Scientist: What surface of the target, an MmcQ-like protein from Micrococcaceae, does this nanobody cover?

Colleague: A patch of strands and loops, mixing aromatic and aliphatic side chains with lysines and exposed backbone. All structures and binding outcomes here are computed, not measured.

Scientist: I'll number each chain sequentially, without an antibody scheme.

The target is: MILTAESLRAAALTLPGSYEDFPFGPETSVFKVKAPSGDGSNRIGKVFALGDLSRPTLSISLKCDPILAAQLRTANPGVIPGYHLNKQHWNTVDCALVEGGTVLDMLEDSYDLVVSGLPKKLQIALKWSADVDKD

The starting binder, our first parent, is: DVQLVESGGGLVQPGGSLRLSCAASGDTIGILNTGWYRQAPGKQRELVATINAGGSTYYADSVKGRFTISRDNAKNTVYLQMNSLRPEDTAVYYCNALKLRDDGSIDSYWGQGTLVTVSS

Backbone model:
Amino acid sequence: MILTAESLRAAALTLPGSYEDFPFGPETSVFKVKAPSGDGSNRIGKVFALGDLSRPTLSISLKCDPILAAQLRTANPGVIPGYHLNKQHWNTVDCALVEGGTVLDMLEDSYDLVVSGLPKKLQIALKWSADVDKD
Amino acid sequence: DVQLVESGGGLVQPGGSLRLSCAASGDTIGILNTGWYRQAPGKQRELVATINAGGSTYYADSVKGRFTISRDNAKNTVYLQMNSLRPEDTAVYYCNALKLRDDGSIDSYWGQGTLVTVSS
């Protein structure tokens, strides 16, 4: 599978509670997850993916379990330490060098890791939001 | 914890040049997304230029071709070279740095600002 900026963006935005933001300027897409809430609690969207999707070389930075991240880098030349953050927890993935299905799996894994770090109530809210959207 | 100090602002004639500096401490600019914003009196703060950790840059259309953002990792400093200055460039210029934390939150740091006045 060949990923494009559009297909990668679409895949990120299918994840429950996801949205795109540009805190670093319009050329860097930042995908965040935020649980729905009307109670006014202090909620900050959490980043699960970011990349300069307008560049000729399509890449995306994704959170990863530190042990798995090291293994992926050893096995895949297209997976390198994330240059935006803690290199133990984030990889940057060159979508030309890594099979598209694998990139999408890494995207979903990154989302799951970020969500698993949220308070349980927010995790539940995201699950309910996903169920409502399906209806 | 990141601290930012801007310098290099001043009074300059139209067509002139200035170089703004933003010295960072508390973390290295090589792992931060940094940029310059400006705010003219009575207007909203607007993005001028950014440079990400990988060295990619972005410029607002109003400054493209005239301004250049760069960084010096050894000095932990980001620069904004401003050429061909116009009266509409008159504003307080702010340095901004963004740090993405492991839990996915973004910490944002701002300097105090440096005034640039372009007037004949």

Each mutant is compared with the parent, the best binder so far. Does serine in place of Asp102, in CDR3, weaken binding?

Colleague: Yes, it's predicted to. Aspartate hydrogen-bonds to the target's Asn86 and His89, and through its backbone to Lys63. The mutant has no reliable pose, perhaps because serine is too short to bridge that polar site.

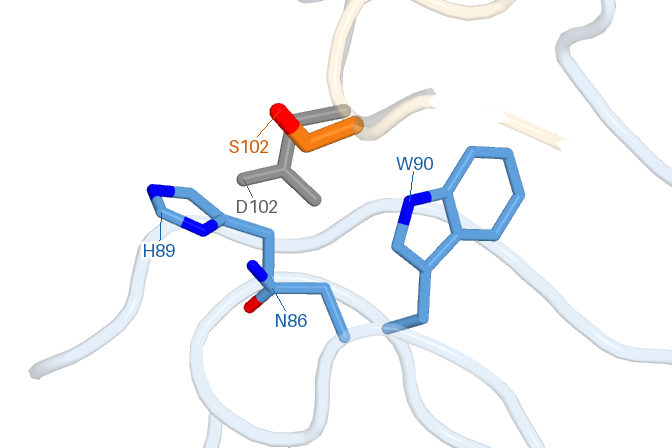
Serine in place of Asp102 near target Asn86, His89 and Trp90, with the old side chain gray, the new orange and target residues blue. Only one of the repeated predictions is pictured each time, with dashes for its possible hydrogen bonds; the description keeps to bonds found in a majority of the models.

Scientist: I'm curious whether valine in place of Thr50, tyrosine in place of Ser56 and lysine in place of Arg101 hold the target more firmly.

Colleague: Far more firmly, as modelled, and this becomes the parent. In CDR2, position 50 gives up a hydrogen bond to target Phe24's backbone, while Tyr56 lies against target Glu27, where serine only grazed the surface. Lys101 brushes target Trp90. CDR1 also gains contacts with target Phe24, His84 and Leu85, suggesting a better seating, though no single mutation can take credit.

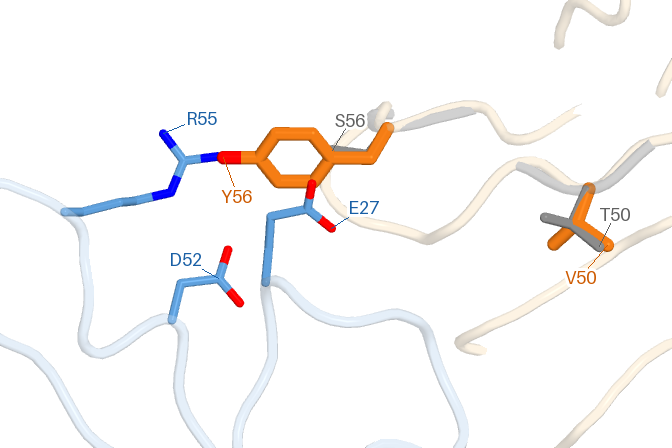
Tyrosine in place of Ser56 and valine in place of Thr50, with target Glu27, Asp52 and Arg55, the old binder overlaid on the new pose.

Scientist: Is binding better with leucine in place of Asn33, or not?

Colleague: Better, by prediction, so we keep it. This CDR1 position loses a hydrogen bond to target Pro23's backbone but still touches Phe24. A nonpolar side chain probably suits that ring better.

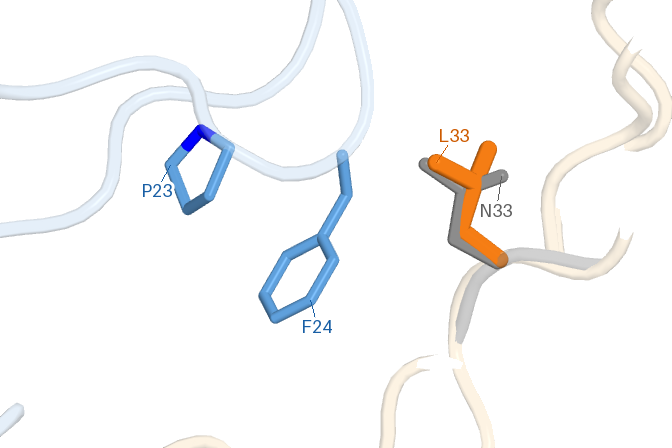
Leucine in place of Asn33, beside target Pro23 and Phe24.

Scientist: With glutamine in place of Leu32, how would the binder fare?

Colleague: Likely on par with the parent, which stays. Both touch target Phe24. Glutamine trades packing against Leu85 for a hydrogen bond to His84's backbone, apparently an even exchange.

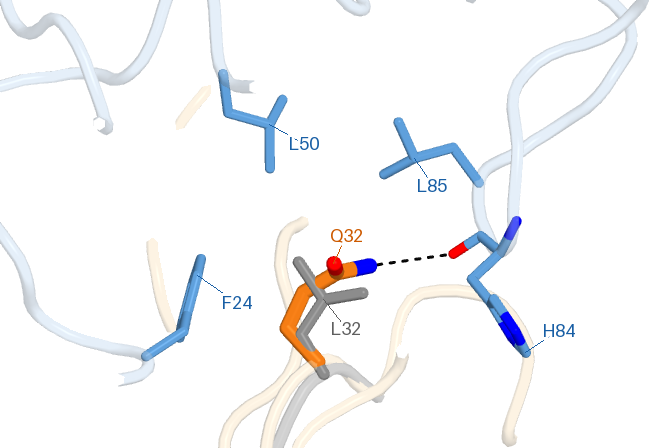
Glutamine in place of Leu32, with target Phe24, His84 and Leu85.

Scientist: Good or bad for binding: glutamine in place of Asp102?

Colleague: Bad, in the prediction. The backbone bond to target Lys63 survives, but hydrogen bonds to Asn86 and Trp90 give way to one with His89. A longer, neutral amide seems to fit less well than the compact carboxylate.

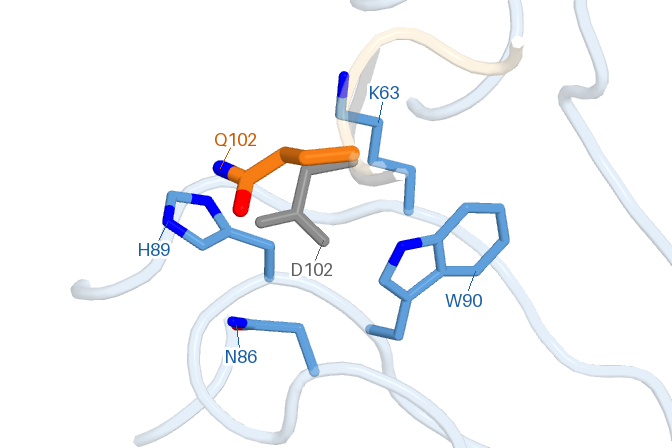
Glutamine in place of Asp102, among target Lys63, Asn86, His89 and Trp90.

Scientist: Does arginine in place of Gly30 weaken binding?

Colleague: Yes, the predicted loss is large. This CDR1 glycine bonds backbone to backbone with target His84, and the mutant finds no convincing pose. Such a close approach may leave little room for a side chain.

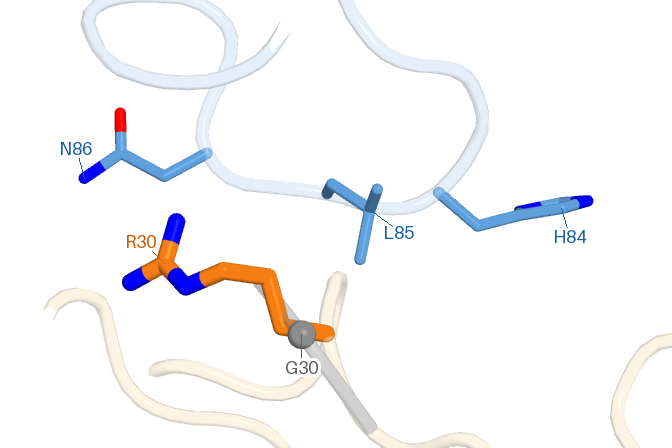
Arginine in place of Gly30, near target His84, Leu85 and Asn86.

Scientist: Is the target held more firmly with tyrosine in place of Gly30, aspartate in place of Leu100 and tyrosine in place of Asp103?

Colleague: No, much less firmly, the prediction says, with no dependable pose. Leu100 in CDR3 sits among the target's Val47, Leu50, Leu85 and Trp90, where burying a charge should be costly. But the glycine goes too, as does Asp103's salt bridge to target Lys46, so the blame can't be divided.

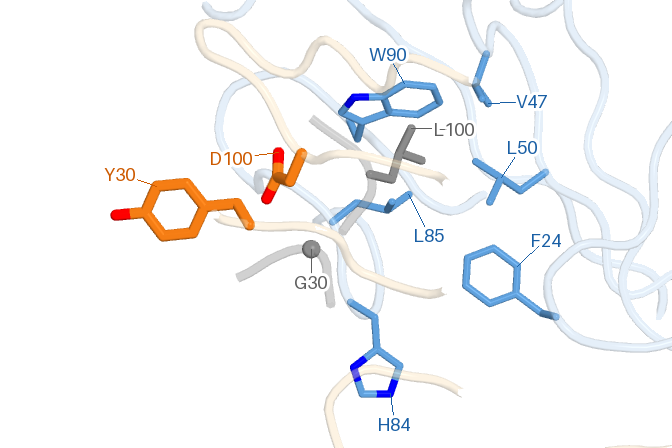
Aspartate in place of Leu100 and tyrosine in place of Gly30, with target Val47, Leu50, His84, Leu85 and Trp90.

Scientist: Is binding better with tyrosine in place of Leu33, phenylalanine in place of Asn52, valine in place of Leu100 and glutamate in place of Gly104?

Colleague: No, it's computed to be far worse, with the pose uncertain. In the parent, Asn52 hydrogen-bonds to target Glu27 and Phe24's backbone, which a phenyl ring cannot do. Gly104 pairs with target Val47's backbone, where glutamate might crowd. Any of the four could contribute.

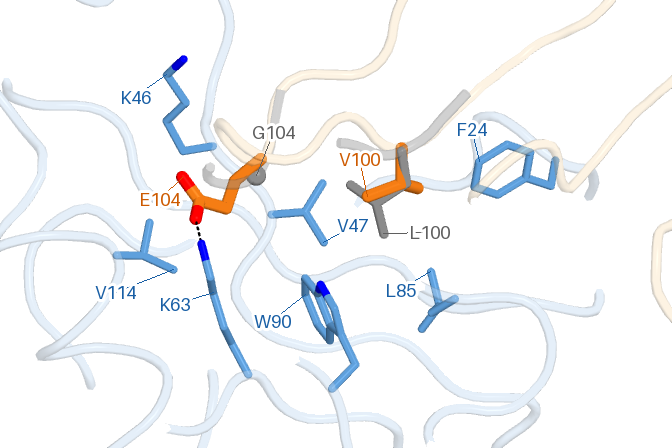
Glutamate in place of Gly104 and valine in place of Leu100, with target Lys46, Val47, Leu85 and Trp90.

Scientist: How would it fare with valine in place of Gly30, phenylalanine in place of Leu33 and threonine in place of Ile106?

Colleague: Likely much worse, and no clear pose emerges. Ile106 in CDR3 covers target Pro23, Phe24 and Val47, which smaller, polar threonine may do poorly. Losing Gly30 could be enough by itself, though.

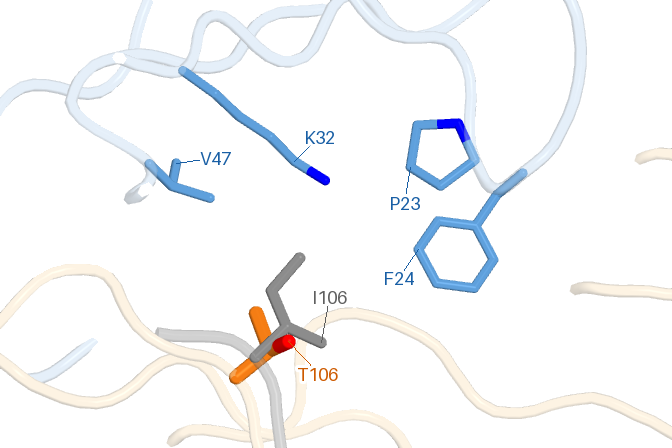
Threonine in place of Ile106, near target Pro23, Phe24 and Val47.

Scientist: Good or bad: phenylalanine in place of Asn52, serine in place of Leu100 and threonine in place of Asp102?

Colleague: Very bad, as predicted, with no settled pose. Together they remove two sets of hydrogen-bonding groups and a central hydrophobic side chain, so I can't single out one cause.

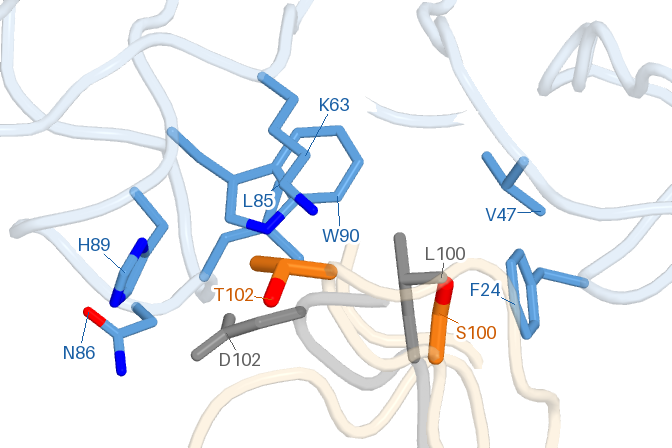
Threonine in place of Asp102 and serine in place of Leu100, with target Val47, Asn86, His89 and Trp90, the mutant overlaid on the parent's pose.

Scientist: Does aspartate in place of Ser105 weaken binding?

Colleague: No, predicted binding looks unaffected, and the parent stays. Simple contact with target Lys46 becomes a salt bridge, but giving up water around the charges may cancel the gain.

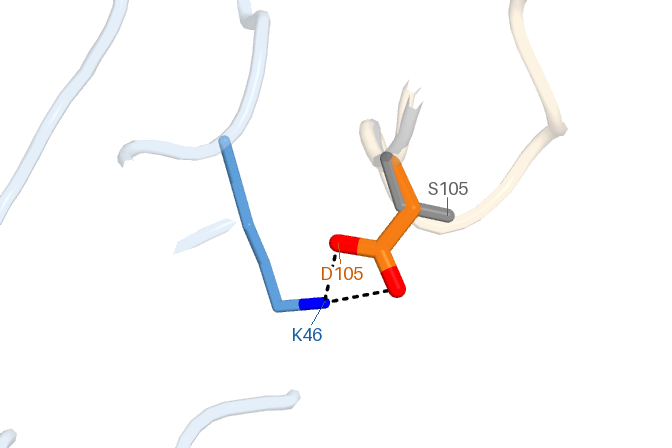
Aspartate in place of Ser105, beside target Lys46.

Scientist: I'm curious about glutamine in place of Leu32, glutamate in place of Thr34, asparagine in place of Ala53 and aspartate in place of Ser105. Is the target held more firmly?

Colleague: Yes, more firmly in the model, and all four carry forward. Gln32 bonds to target His84's backbone and Asp105 pairs with Lys46, yet each was neutral alone. Position 53 touches target His84 before and after, and position 34 makes no lasting contact. The contacts don't explain the gain.

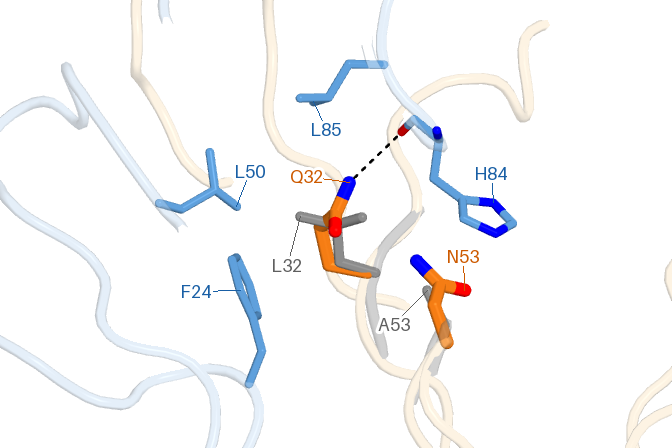
Glutamine in place of Leu32 and asparagine in place of Ala53, with target Phe24, His84 and Leu85.

Scientist: Is binding better with threonine in place of Gln32?

Colleague: No, it's predicted to be far worse. Contact with target Phe24 remains, but the bond to His84 goes. Leucine managed without that bond while touching Leu85, so I infer that threonine is too short to reach either.

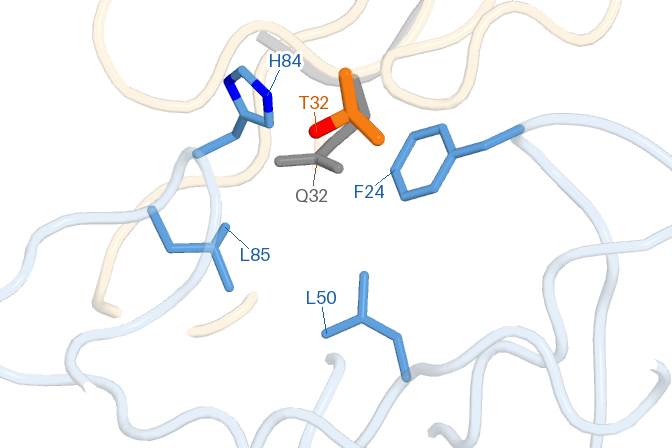
Threonine in place of Gln32, with target Phe24, His84 and Leu85.

Scientist: How would methionine in place of Ile106 fare?

Colleague: Likely worse than the parent. It keeps target Pro23, Phe24 and Val47 and adds Lys32, so lost contacts aren't the explanation. Isoleucine's stiffer, branched shape may fit better.

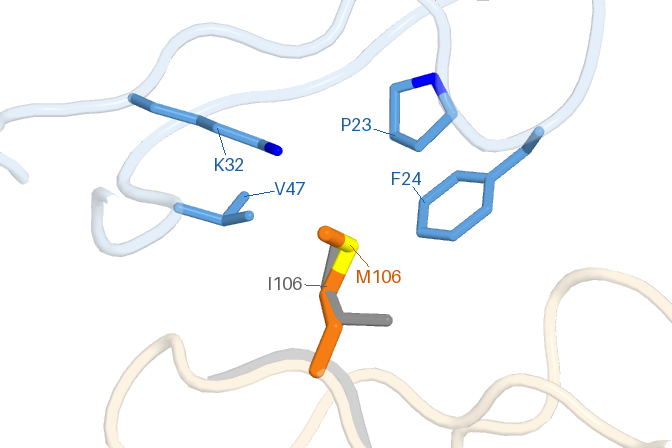
Methionine in place of Ile106, with target Pro23, Phe24, Lys32 and Val47.

Scientist: Good or bad: threonine in place of Ile29, alanine in place of Asn53, threonine in place of Asp103 and asparagine in place of Asp105?

Colleague: Bad, computationally. Positions 29 and 53 still touch target Leu85 and His84, respectively. Both salt bridges to target Lys46 disappear, leaving a hydrogen bond from Asn105, and the binder's Tyr56 shifts its contacts. Any of these changes might matter.

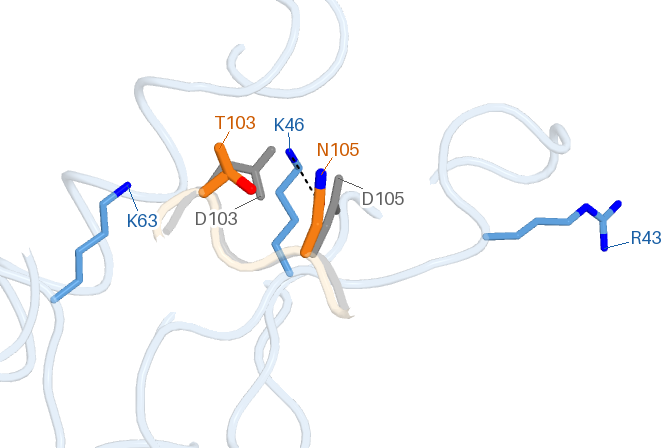
Threonine in place of Asp103 and asparagine in place of Asp105, with target Arg43, Lys46 and Lys63.

Scientist: Does binding weaken with aspartate in place of Ile29, aspartate in place of Asn52, valine in place of Leu98 and valine in place of Leu100?

Colleague: Yes, sharply, by prediction. Asp29 puts a charge against target Leu85, and the binder's Asp52 loses the bond to Phe24's backbone. Val98 still touches Phe24, while Val100 gains Phe24 but loses Leu50. The binder's Asp102 also lets go of its bond to Asn86. The damage may be cumulative.

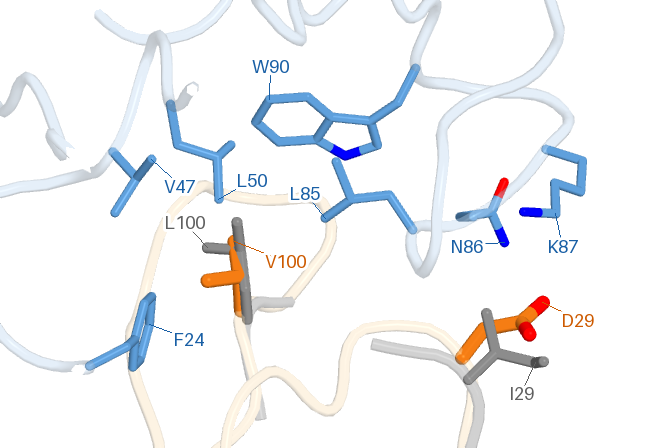
Valine in place of Leu100 and aspartate in place of Ile29, with target Phe24, Leu50, Leu85 and Asn86.

Scientist: Does asparagine in place of Asp105, alone, hold the target more firmly?

Colleague: No, about as firmly in the prediction, so the parent stays. Asparagine only skims target Lys46, and Asp103 loses its salt bridge too. Those charge pairs seem to contribute little.

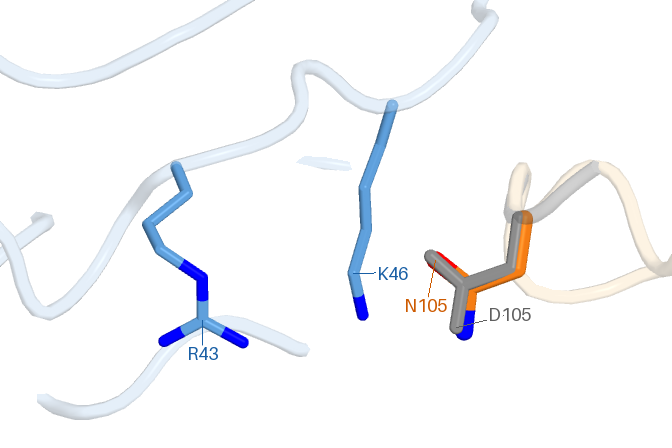
Asparagine in place of Asp105, near target Arg43 and Lys46.

Scientist: Which design is best overall?

Colleague: The one that adds Gln32, Leu33, Glu34, Val50, Asn53, Tyr56, Lys101 and Asp105 to the start. It's predicted to bind far better, with a confidently modelled interface.

Its sequence is: DVQLVESGGGLVQPGGSLRLSCAASGDTIGIQLEGWYRQAPGKQRELVAVINNGGYTYYADSVKGRFTISRDNAKNTVYLQMNSLRPEDTAVYYCNALKLKDDGDIDSYWGQGTLVTVSS

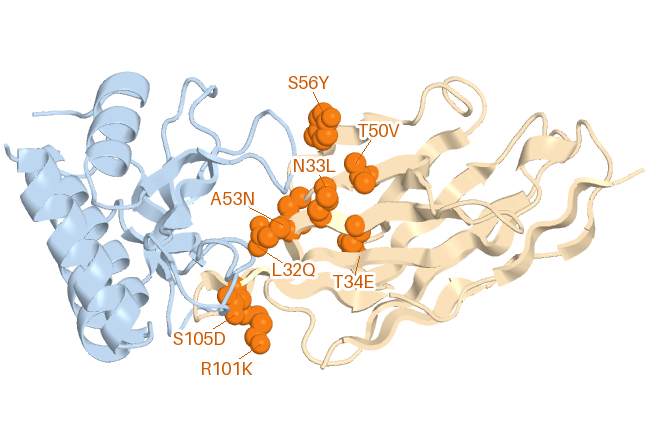
The final complex, target pale blue and binder pale orange, with side chains that differ from the start as orange spheres.

Scientist: So what does this target want from a binder?

Colleague: The predictions favor nonpolar cover for its Phe24 and Val47 region, here from the binder's Leu33, Leu98, Leu100 and Ile106, though only positions 33 and 106 were varied alone. They favor Gly30 against target His84's backbone, a side chain with glutamine's or leucine's reach at 32, and Asp102 at the polar site around target Asn86. Binder Asn52 and Gly104 bond to target backbone and look worth keeping, on evidence from combined mutations only. Position 105 tolerates serine, aspartate or asparagine.

Avoid bulk at 30, threonine at 32, methionine at 106, replacing Asp102 and, more tentatively, smaller or polar residues at 100. And don't expect an extra salt bridge to target Lys46 to improve predicted binding by itself.